Shaping a minibinder for Competence protein A

A tryptophan, with its broad double ring, sits among the strands, helices and loops of this site on Competence protein A from Planctomycetota. All structures and binding outcomes here are predicted, and none is measured.

The target, possibly one domain of the protein: MTSAPPQSSIPSADVNHAAPVTTPGRRSRWFSQTGKAYVGIDVGEHVVRVATLRPIGRNPDDFKWAGRHQFDLPTERNQDMTPEWLDGVLETIDRRLPRCIDGDTNLTAIALPIAWTHYQTVIGTEIPQMRQRCSEMFARSVFQSPAHLSHWPVVGAHHGKPGGEDQYVIAATAEQTACQITDIVSDNGYIVQSILPHGVALVHAAESLTGIDAQCVLWLSQASALIAVRHQTGVGLTRTLPSVPDQILRLDQADRPLDAHALRPYLSEVAREFRATARYAARADMAAGSKKPILIAGPLAEIPGVDEIIATLTETPVAIWSYQGTSRPATLAKHRHRDPELVRRLDSSYAGALSLALAASRGSRRGYGR

The starting minibinder: MDYHYSLIVNPIRFRVEYEGKIYFVRIFLDPFKYKGKKYVYVIIRVFDENGNLVASSDLLFEIEGDKLKLLSVKTSS

Predicted starting complex, target first:
Amino acid sequence: MTSAPPQSSIPSADVNHAAPVTTPGRRSRWFSQTGKAYVGIDVGEHVVRVATLRPIGRNPDDFKWAGRHQFDLPTERNQDMTPEWLDGVLETIDRRLPRCIDGDTNLTAIALPIAWTHYQTVIGTEIPQMRQRCSEMFARSVFQSPAHLSHWPVVGAHHGKPGGEDQYVIAATAEQTACQITDIVSDNGYIVQSILPHGVALVHAAESLTGIDAQCVLWLSQASALIAVRHQTGVGLTRTLPSVPDQILRLDQADRPLDAHALRPYLSEVAREFRATARYAARADMAAGSKKPILIAGPLAEIPGVDEIIATLTETPVAIWSYQGTSRPATLAKHRHRDPELVRRLDSSYAGALSLALAASRGSRRGYGR
Amino acid sequence: MDYHYSLIVNPIRFRVEYEGKIYFVRIFLDPFKYKGKKYVYVIIRVFDENGNLVASSDLLFEIEGDKLKLLSVKTSS
């Protein structure tokens, strides 16, 4: 949370807005600019986070973090996502997403919850036809409804392997759910340019927004986790990781905040999965430069000590995702915390939303061939 | 180098009235490159007025200059 350490140990999460200007006149004269805004909407399993980037000056990659907003989603107890629960999610997004102000262009990228996206590595000798077959498989076996896909190469993955064929990651999500969320976001005045897999957005934006040349991004939240390996030209291998066990989450009660010590058994599983992924990536020459840090992001990365535990367990340097731009929203810049390091840790929950906002800015500049 | 990362958004949408019934059509266009060739995956979904999927086609084209070469069709209803 803004002014504070992770979630339940903090007396309240900051509210607010893709723009701090949801009330009339909320936009200060310093930030009273009509024109281009780039918005990232990170739809998590339990929290939606929205970040707004606005360009400053003539440099097309020079942004300020102009706004943030978050709100809770209904929690499903038994992990089965029912139609009633999904309707509640959609209604909540429609009600709680800030309505865009007339005159602003809000070019938007969205990520769906990690749990709603499925990943599969395939051999890519005929990826156009393979993708069609995967679409049928996901529709029948996973979603029981039409699937939407994206794909990217695991570059170098076939190097030194029998057959010499390229490997690809295919990411899939339920088409109807993606469309329903896109419709609601559009109805609230946003111009949706893309839905991106969460890890893709994180890896693409990491160096630009943090200044850190990382070997991978490790997203850690209570309900979901993933690793996205960075490749020279983009994203390589991407995998979902185990989520925090319920037993550990129940320790996060009002009188016992979740801390890094409580998470250590979980972080051991994360470290094991990282080592397996890194070993595979090293054979494929994807994560060149084993001296490069792991970049951790998400709500759990805000907890003091998590970075140190991961670094020890992986024997790899760890950096915490922190926005390095010129300014942050006023609600994060408040002096609730005098310690700049704690303020920068709070950026980490917005890593996904900020990464999506940057993707939206780059999507408006890309040509054919996507 | 650009890879195909984005999940499909912003379908072409329109409403069709046929024999007194209303249908909603979505068409997704998903262009991509693979091994130096250009492709487009065209996805057509037809829904009745209750929102039920009543027809669907997934078409794969190779783009050769100003021509589309149909490579594959999958249809369901």
């Amino acid at each position: 949370m803004t002014s504070a350490p992770p979630q339940s140990s903090i007396p309240s999460a900051d509210v607010n807005h893709a723009a701090p200007v949801t009330t009339p006149g909320r936009r200060s004269r310093w930030f009273s600019q009509t024109g281009k805004a780039y918005v990232g909407i990170d739809v998590g399993e339990h929290v939606v986070r929205v970040a707004t980037l606005r360009p400053i000056g003539r440099n097309p990659d020079d942004f300020k973090w102009a706004g943030r907003h978050q709100f809770d989603l209904p929690t499903e107890r038994n992990q089965d996502m029912t139609p009633e629960w999904l309707d509640g999610v959609l209604e909540t997004i429609d009600r709680r997403l800030p309505r865009c102000i007339d005159g602003d262009t809000n070019l938007t990228a969205i990520a769906l919850p990690i749990a709603w996206t499925h990943y599969q590595t395939v051999i890519g000798t005929e990826i156009p036809q393979m993708r069609q077959r995967c679409s049928e498989m996901f529709a029948r076996s996973v979603f029981q409804s039409p699937a939407h896909l994206s794909h990217w190469p695991v570059v170098g993955a076939h190097h030194g392997k029998p057959g010499g064929e390229d490997q690809y990651v295919i990411a899939a999500t339920a088409e109807q759910t993606a469309c329903q969320i896109t419709d609601i976001v559009s109805d609230n005045g946003y111009i949706v340019q893309s839905i991106l897999p969460h890890g893709v957005a994180l890896v693409h934006a990491a160096e630009s927004l943090t200044g850190i040349d990382a070997q991978c991004v490790l997203w850690l939240s209570q309900a979901s986790a993933l690793i996205a390996v960075r490749h020279q030209t983009g994203v390589g291998l991407t995998r979902t990781l185990p989520s925090v066990p319920d037993q550990i989450l129940r320790l996060d009660q009002a009188d016992r905040p979740l801390d890094a010590h409580a998470l250590r058994p979980y972080l051991s599983e994360v470290a094991r999965e990282f080592r397996a992924t890194a070993r595979y990536a090293a054979r494929a020459d994807m994560a060149a430069g084993s001296k490069k840090p792991i970049l951790i992001a998400g709500p759990l990365a805000e907890i003091p000590g998590v970075d140190e535990i991961i670094a020890t367990l992986t024997e790899t340097p760890v950096a915490i995702w922190s926005y390095q731009g010129t300014s942050r929203p006023a609600t994060l810049a408040k002096h609730r915390h005098r310690d700049p390091e704690l303020v920068r840790r709070l950026d980490s929950s917005y890593a996904g939303a900020l990464s999506l906002a940057l993707a939206a800015s780059r999507g408006s500049r890309r040509g054919y061939g996507r | 180098m650009d890879y195909h990362y984005s999940l499909i958004v912003n379908p072409i949408r329109f409403r069709v009235e046929y024999e007194g019934k209303i249908y909603f059509v979505r068409i997704f266009l998903d262009p991509f490159k693979y091994k130096g060739k250009k492709y487009v995956y065209v996805i057509i979904r037809v829904f009745d007025e209750n929102g039920n999927l009543v027809a669907s086609s997934d078409l794969l084209f190779e783009i050769e200059g100003d021509k589309l070469k149909l490579l594959s069709v999958k249809t369901s209803s």

The binder has 77 residues, so every residue numbered above 100 is the target's, and the rest are the binder's. Each design is compared with the working design, the best so far, which begins as the starting sequence.

1. Q: Does Tyr39Trp/Arg45Gly tend to improve or spoil binding?

A: It is predicted to spoil it badly, and the starting design stays. Both positions lie on the binder's third strand, where Tyr39 rests against the target's Pro128, and Arg45 touches Pro146 and forms a salt bridge with Glu175. Glycine can do neither of arginine's jobs, and tryptophan needs extra room. With no reliable pose for the variant, the cause stays uncertain.

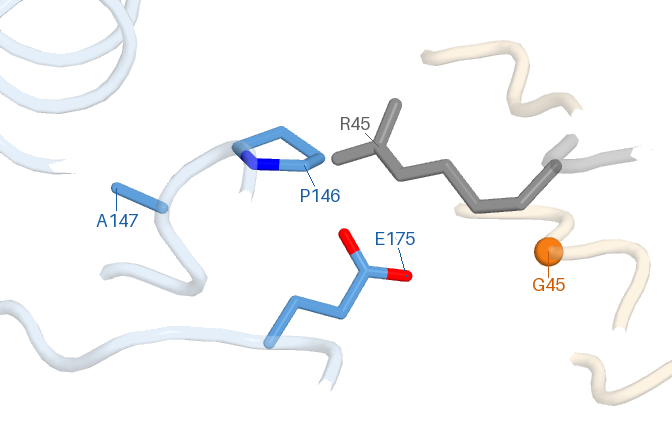
Arg45Gly near Pro146, Ala147 and Glu175, with the old side chain gray, the new one orange and target residues blue. These views use one predicted model apiece and draw its polar contacts as dashes; only those that persist from model to model count as bonds in the text.

2. Q: Would Tyr3Thr/Ile8Phe lose grip on the target?

A: No, its predicted grip tightens, and it becomes the working design. Both changes fall in the binder's N-terminal loop. Thr3 gives up tyrosine's contact with Pro153. Where Ile8 meets only His148, Phe8 also reaches Ala178, Cys179, Thr182 and Ile195, and makes a backbone hydrogen bond with Ile195. The ring plausibly fills this largely nonpolar hollow better, though its effect is not isolated.

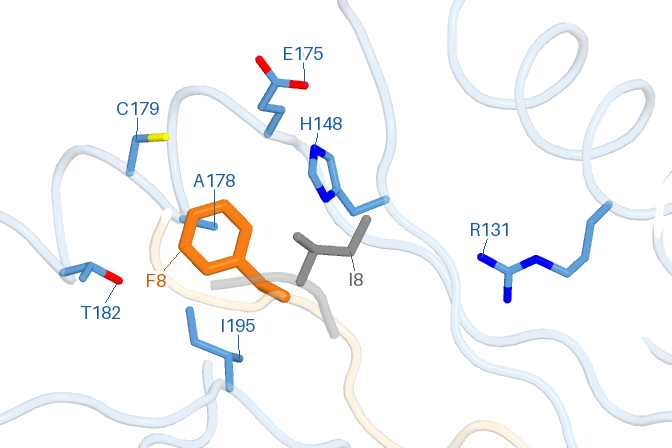
Ile8Phe beside the target's His148, Ala178, Cys179, Thr182 and Ile195.

3. Q: What's the effect of His4Phe/Phe24Ser on binding?

A: Negative, by prediction, so neither change is kept. His4, in the loop, pairs its backbone with the target's His151. In the shifted pose, Phe4 lies against Leu196 and Ala359 instead, so losing that pairing may be the cost. Position 24, on the second strand, has no lasting target contact either way.

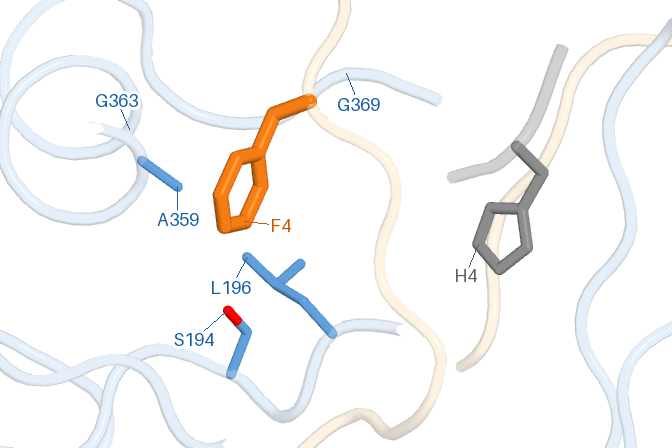
His4Phe near Ser194, Leu196 and Ala359, with the old binder laid onto the new pose.

4. Q: How does Phe8Gln/Phe24Ala/Tyr39Val change affinity?

A: It probably lowers it sharply in the model, and the working design stands. No dependable pose emerges. Polar glutamine replaces the ring in the hollow, and valine shortens the side chain that meets Pro128. Shrinking Phe24 might also disturb the binder's own fold.

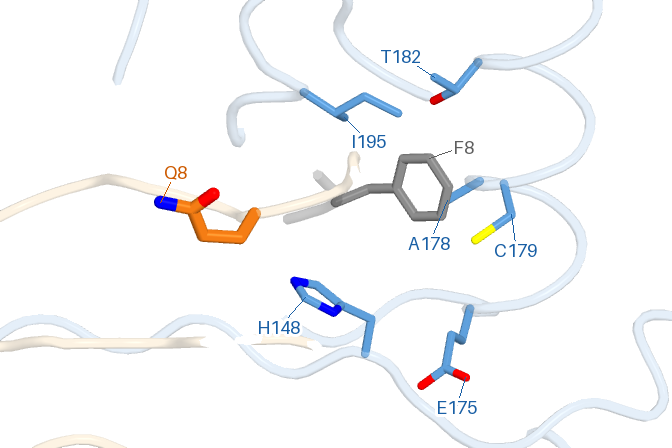
Phe8Gln beside the target's His148, Cys179, Thr182 and Ile195.

5. Q: Is Arg26Lys/Tyr34His/Ile43Lys likely to improve or spoil binding?

A: It is predicted to improve it, and all three changes carry forward. On the third strand, Ile43 only grazes His148 and Glu175, whereas Lys43 hydrogen-bonds to the first and forms a salt bridge with the second. On the second strand, Lys26 keeps the bond to Gln176 but leaves Cys179. His34 lets go of Glu126 while holding Thr125's backbone, Ile127, Pro128 and Tyr168. The new charge pair may explain the gain, but the credit is shared.

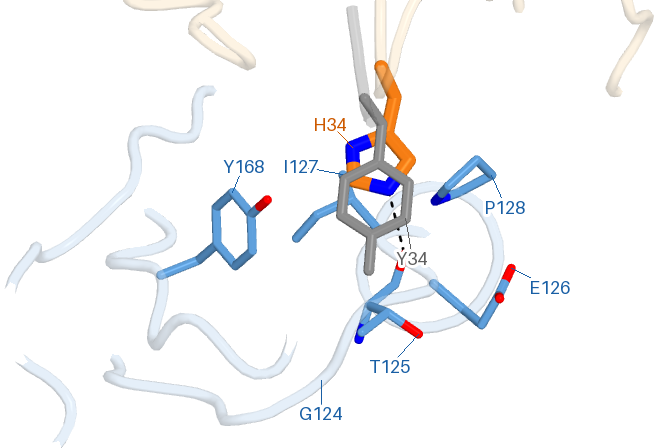
Tyr34His among the target's Thr125, Glu126, Ile127, Pro128 and Tyr168.

6. Q: If His4Tyr/Tyr5Asp were made, would it lose grip?

A: Yes, its modelled grip loosens greatly, and it is set aside. Tyr5, in the loop, nestles among the target's Trp152, Val200, His204, Val235 and Tyr368. Asp5 merely brushes Trp152 and Pro197, and a small charged group seems ill suited to such aromatic and greasy company. The pose moves, with Tyr4 leaving His151 for His204 and Ala359.

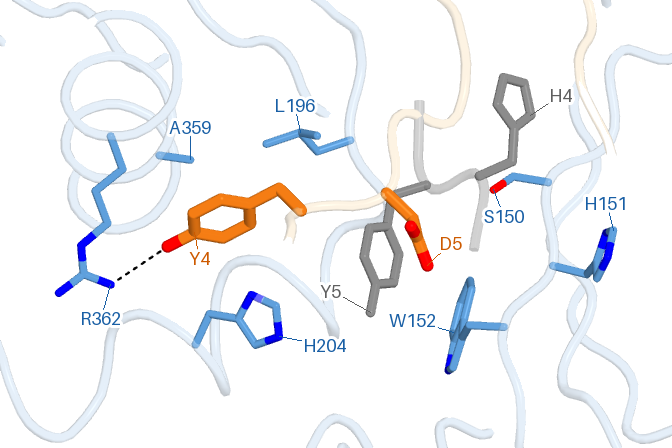
Tyr5Asp and His4Tyr near Ser150, His151, Trp152, His204 and Ala359.

7. Q: What does Asp30Asn/Leu60Val do to binding?

A: Negative, and strongly so in the prediction, so both are dropped. Asp30, on the second strand, forms a salt bridge with Arg131. Neutral Asn30 bonds instead to Ser150 and Leu149's backbone as the binder shifts. On the fourth strand, the shorter Val60 loses leucine's contact with Pro128. The new hydrogen bonds apparently cannot repay these losses.

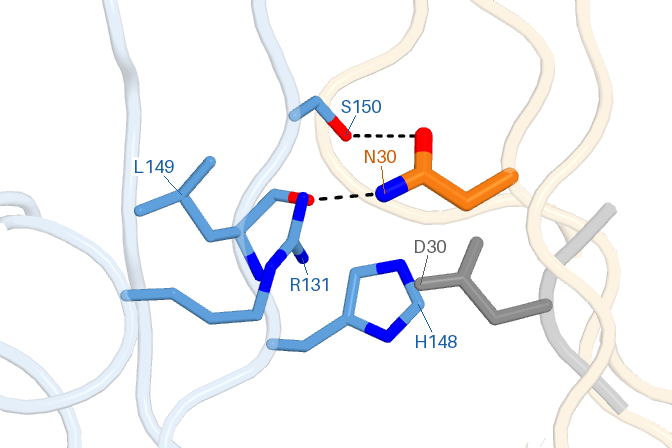
Asp30Asn beside the target's Arg131, His148, Leu149 and Ser150.

8. Q: How does Ser6Ile/Tyr41Glu change affinity for the target?

A: It probably raises predicted affinity, and this becomes the working design. In the loop, Ile6 trades serine's hydrogen bonds to the backbones of Ile195 and Tyr368 for packing against Ser194 and Leu196. On the third strand, Glu41 trades tyrosine's bonds to the backbones of Pro128 and Gln132 for a salt bridge with Arg131. Either could help, since one covers a greasy side chain and the other answers a positive charge.

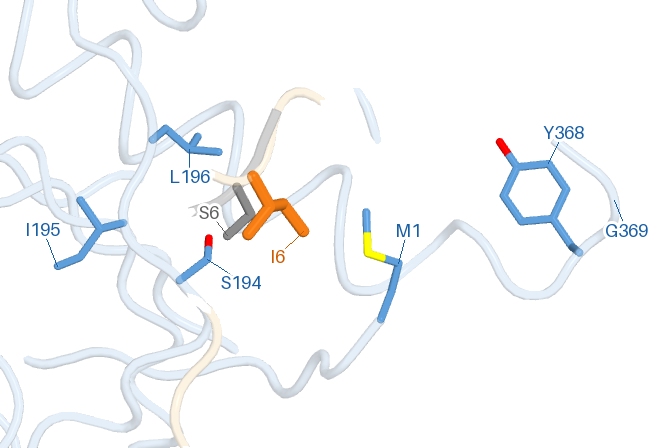
Ser6Ile near the target's Ser194, Ile195, Leu196 and Tyr368.

9. Q: Does Ile6Leu/Arg13Lys/Phe28Leu tend to help or harm binding?

A: It is expected to harm it severely, and none of it is kept. Lys13, on the first strand, preserves the salt bridge with Asp183. But Leu28, on the second, touches only Glu175, where the ring also covers His148 and Cys179. Leu6 keeps Leu196 and swaps Ser194 for Tyr368, while the pose shifts and His4 parts from His151. Side-chain shape may matter here as much as greasiness.

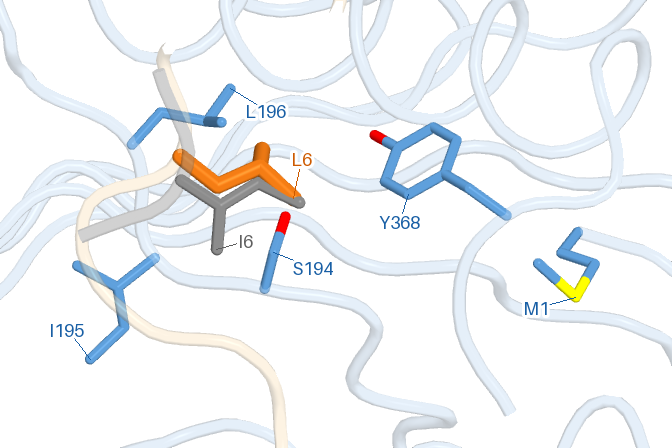
Ile6Leu near the target's Ser194, Ile195, Leu196 and Tyr368.

10. Q: Would the Leu7Val/Lys43Glu variant lose grip?

A: Yes, its computed grip loosens markedly, and the working design stays. The loop's Leu7 sits in a pocket lined by Leu149, Ser150, Ala171, Ala172, Thr173, Ile195, Leu196 and Pro197. Valine keeps the backbone bond to Ile195 but no longer reaches Leu149 or the alanines. Lys43, by now bonded to Ala147's backbone, becomes a glutamate that pairs with Arg131, while Asp30 loses that partner in the altered pose. The acids may be competing.

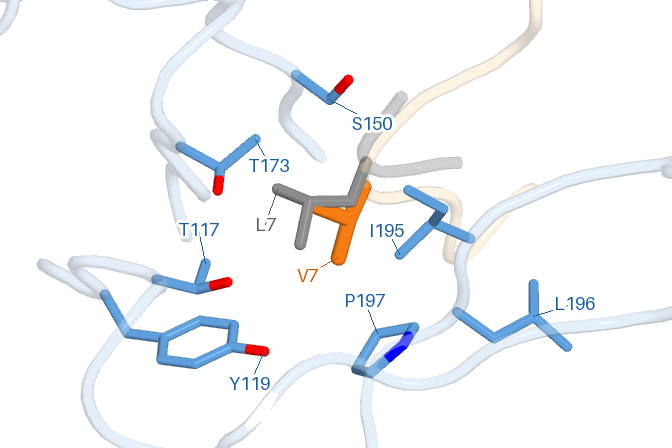
Leu7Val among the target's Ser150, Thr173, Ile195, Leu196 and Pro197.

11. Q: What's the effect of Thr3Phe/His4Tyr/Phe8Ile?

A: Negative, by a wide predicted margin, so it goes no further. Phe3 leaves Trp152 and Pro153 for Tyr368, and Tyr4 abandons His151 for Pro153. Ile8 holds His148 and the backbone bond to Ile195 but loses Ala178, Cys179 and Thr182. That fits a hollow that prefers a ring, although the loop's other changes could matter as much.

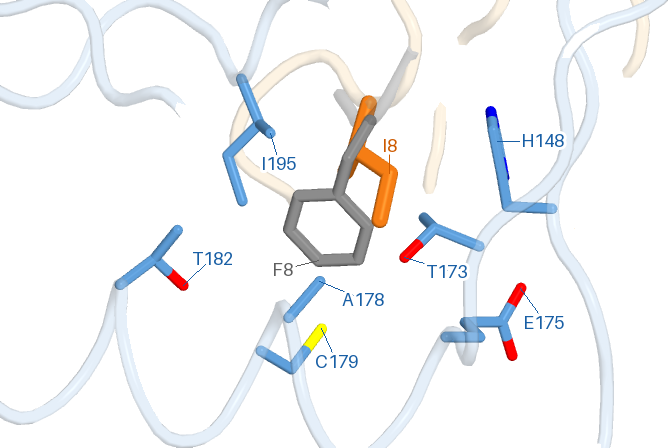
Phe8Ile beside the target's His148, Thr173, Ala178, Cys179, Thr182 and Ile195.

12. Q: How does Ile6Ala/Leu7Ser/Pro31Phe change affinity?

A: It probably lowers it steeply, as modelled, and is discarded. Ala6 and Ser7 only skim the target around Ile195, and neither Ser7 nor Phe8 retains the backbone bond to it. Small side chains presumably leave the pocket and its rim unfilled. Position 31, on the second strand, makes no consistent contact before or after.

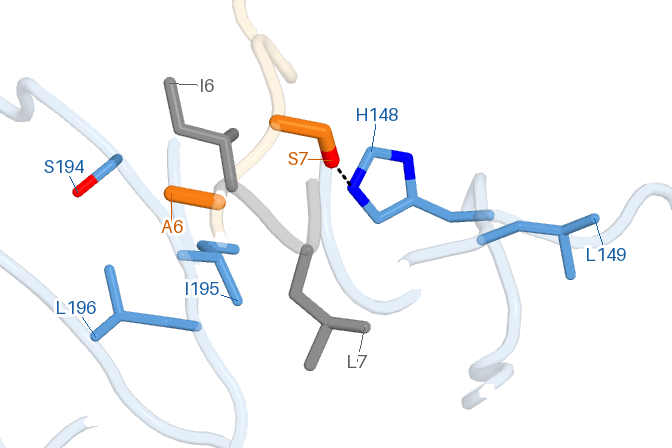
Leu7Ser and Ile6Ala near His148, Leu149, Ser194, Ile195 and Leu196, with the old binder laid onto the new pose.

13. Q: Does Phe8Ser/Lys43Asn tend to improve or spoil binding?

A: It is predicted to spoil it badly, and the working design is unchanged. Serine is probably too small and polar to replace the ring against Cys179 and Ile195, and asparagine may fall short of Ala147's backbone. The variant finds no convincing pose to test either idea.

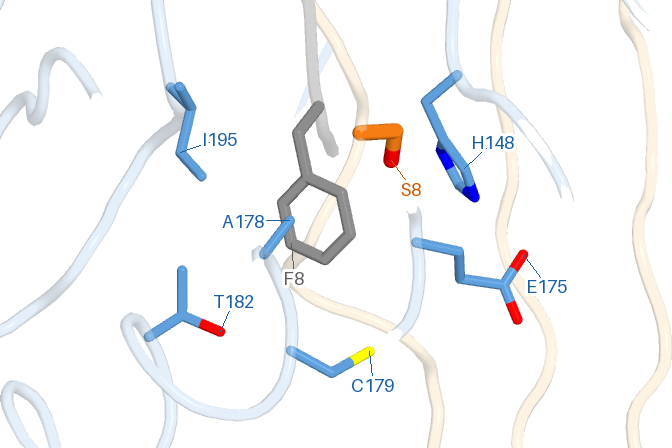
Phe8Ser near His148, Cys179, Thr182 and Ile195, with the variant laid onto the earlier design's pose.

14. Q: If Tyr5His/Leu7Arg were made, would it lose grip?

A: Yes, its predicted grip is far looser, and neither change survives. His5 leaves the patch around Trp152 and scarcely reaches His151. Arg7 loses all of leucine's packing, making just a backbone bond to Ser150, and the binder settles differently. A long, charged side chain is likely unwelcome in that mostly nonpolar pocket.

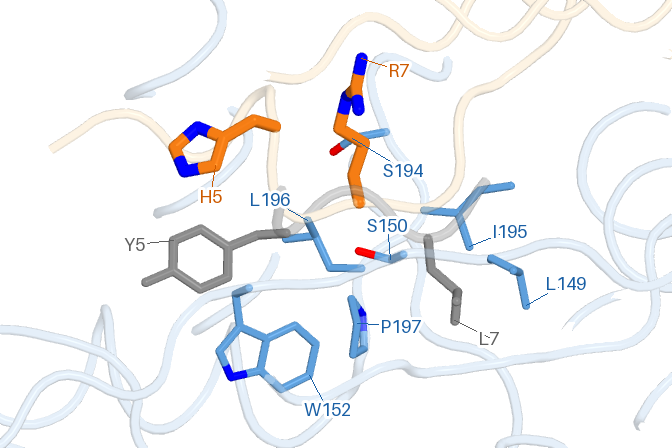
Leu7Arg and Tyr5His near Leu149, Ser150, Trp152, Ile195 and Leu196.

15. Q: How does Tyr5Asn/Lys26Gln affect binding?

A: Negatively, and heavily so in the model, so both are left behind. Asn5 keeps only Val200 of tyrosine's partners, and Thr3 and His4 lose their hold as the pose shifts. Gln26 gains a hydrogen bond to Gln176, where Lys26 has come to make only glancing contacts. That suggests the missing ring is the greater problem.

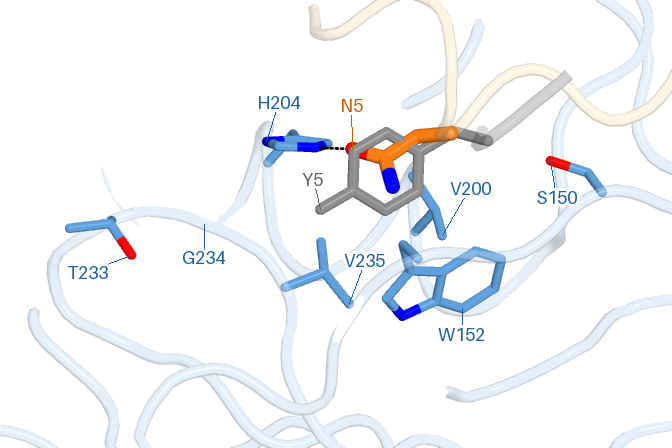
Tyr5Asn among the target's Trp152, Val200, His204 and Val235.

16. Q: How does Leu7Ile/Asn10Ile/Lys43His change affinity?

A: It probably lowers predicted affinity a great deal, and the working design stays. Isoleucine branches closer to the backbone than leucine and may fit the pocket poorly. The variant also replaces the loop's Asn10, lightly in touch with Thr182 and Ser186, and the lysine bonded to Ala147. With no trustworthy pose, contacts cannot settle the cause.

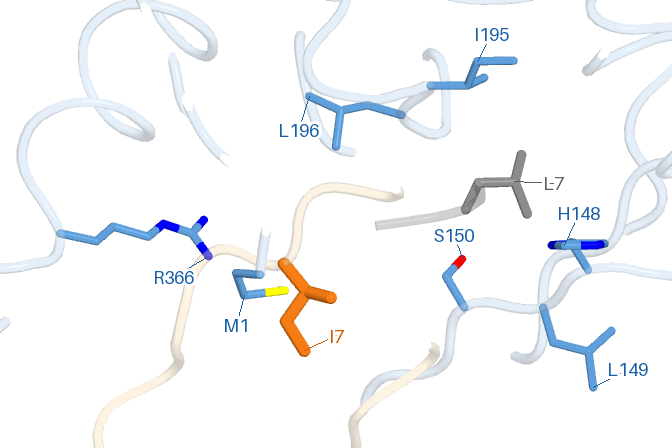
Leu7Ile near Leu149, Ser150, Ile195 and Leu196, with the variant laid onto the earlier design's pose.

The best overall is design 8, which carries Tyr3Thr/Ser6Ile/Ile8Phe/Arg26Lys/Tyr34His/Tyr41Glu/Ile43Lys. It has a confidently modelled interface and is predicted to bind far better than the start.

Its sequence: MDTHYILFVNPIRFRVEYEGKIYFVKIFLDPFKHKGKKYVEVKIRVFDENGNLVASSDLLFEIEGDKLKLLSVKTSS

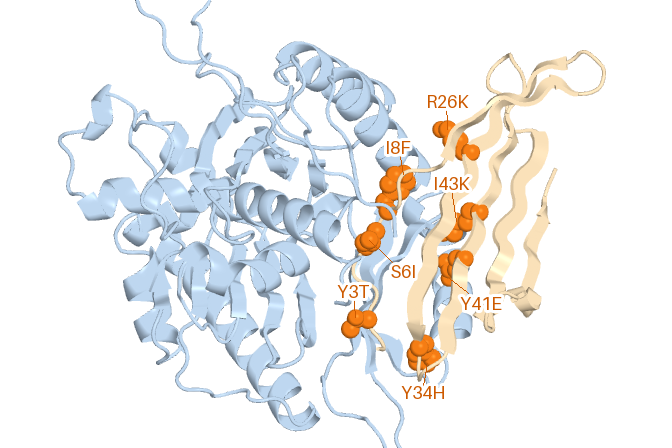
The final complex, with the target pale blue, the binder pale orange and side chains that differ from the start as orange spheres.

What does this target want? Changes always came in groups, so each preference is an inference. The predictions favor an N-terminal loop that pairs its backbone with the target's His151 and Ile195 and fills the surfaces alongside. That means a large aromatic Tyr5 by Trp152, Ile6 against Leu196, Leu7 in the pocket by Leu149, and Phe8 by Cys179.

On the binder's strands, they favor complementary charges: Asp30 and Glu41 for the target's Arg131, Arg45 for Glu175, Arg13 for Asp183 and Lys74 for Glu136. Lys43 reaches Ala147's backbone, Phe28 covers His148 and Cys179, and the rings of Phe32, His34 and Tyr39 gather around Pro128.

The predictions argue against smaller or more polar side chains at binder positions 5, 7 and 8, bulkier rings in place of His4, and removing the charges at 30, 43 and 45. Even mild swaps, such as leucine for isoleucine or the reverse, appear in designs that fare far worse.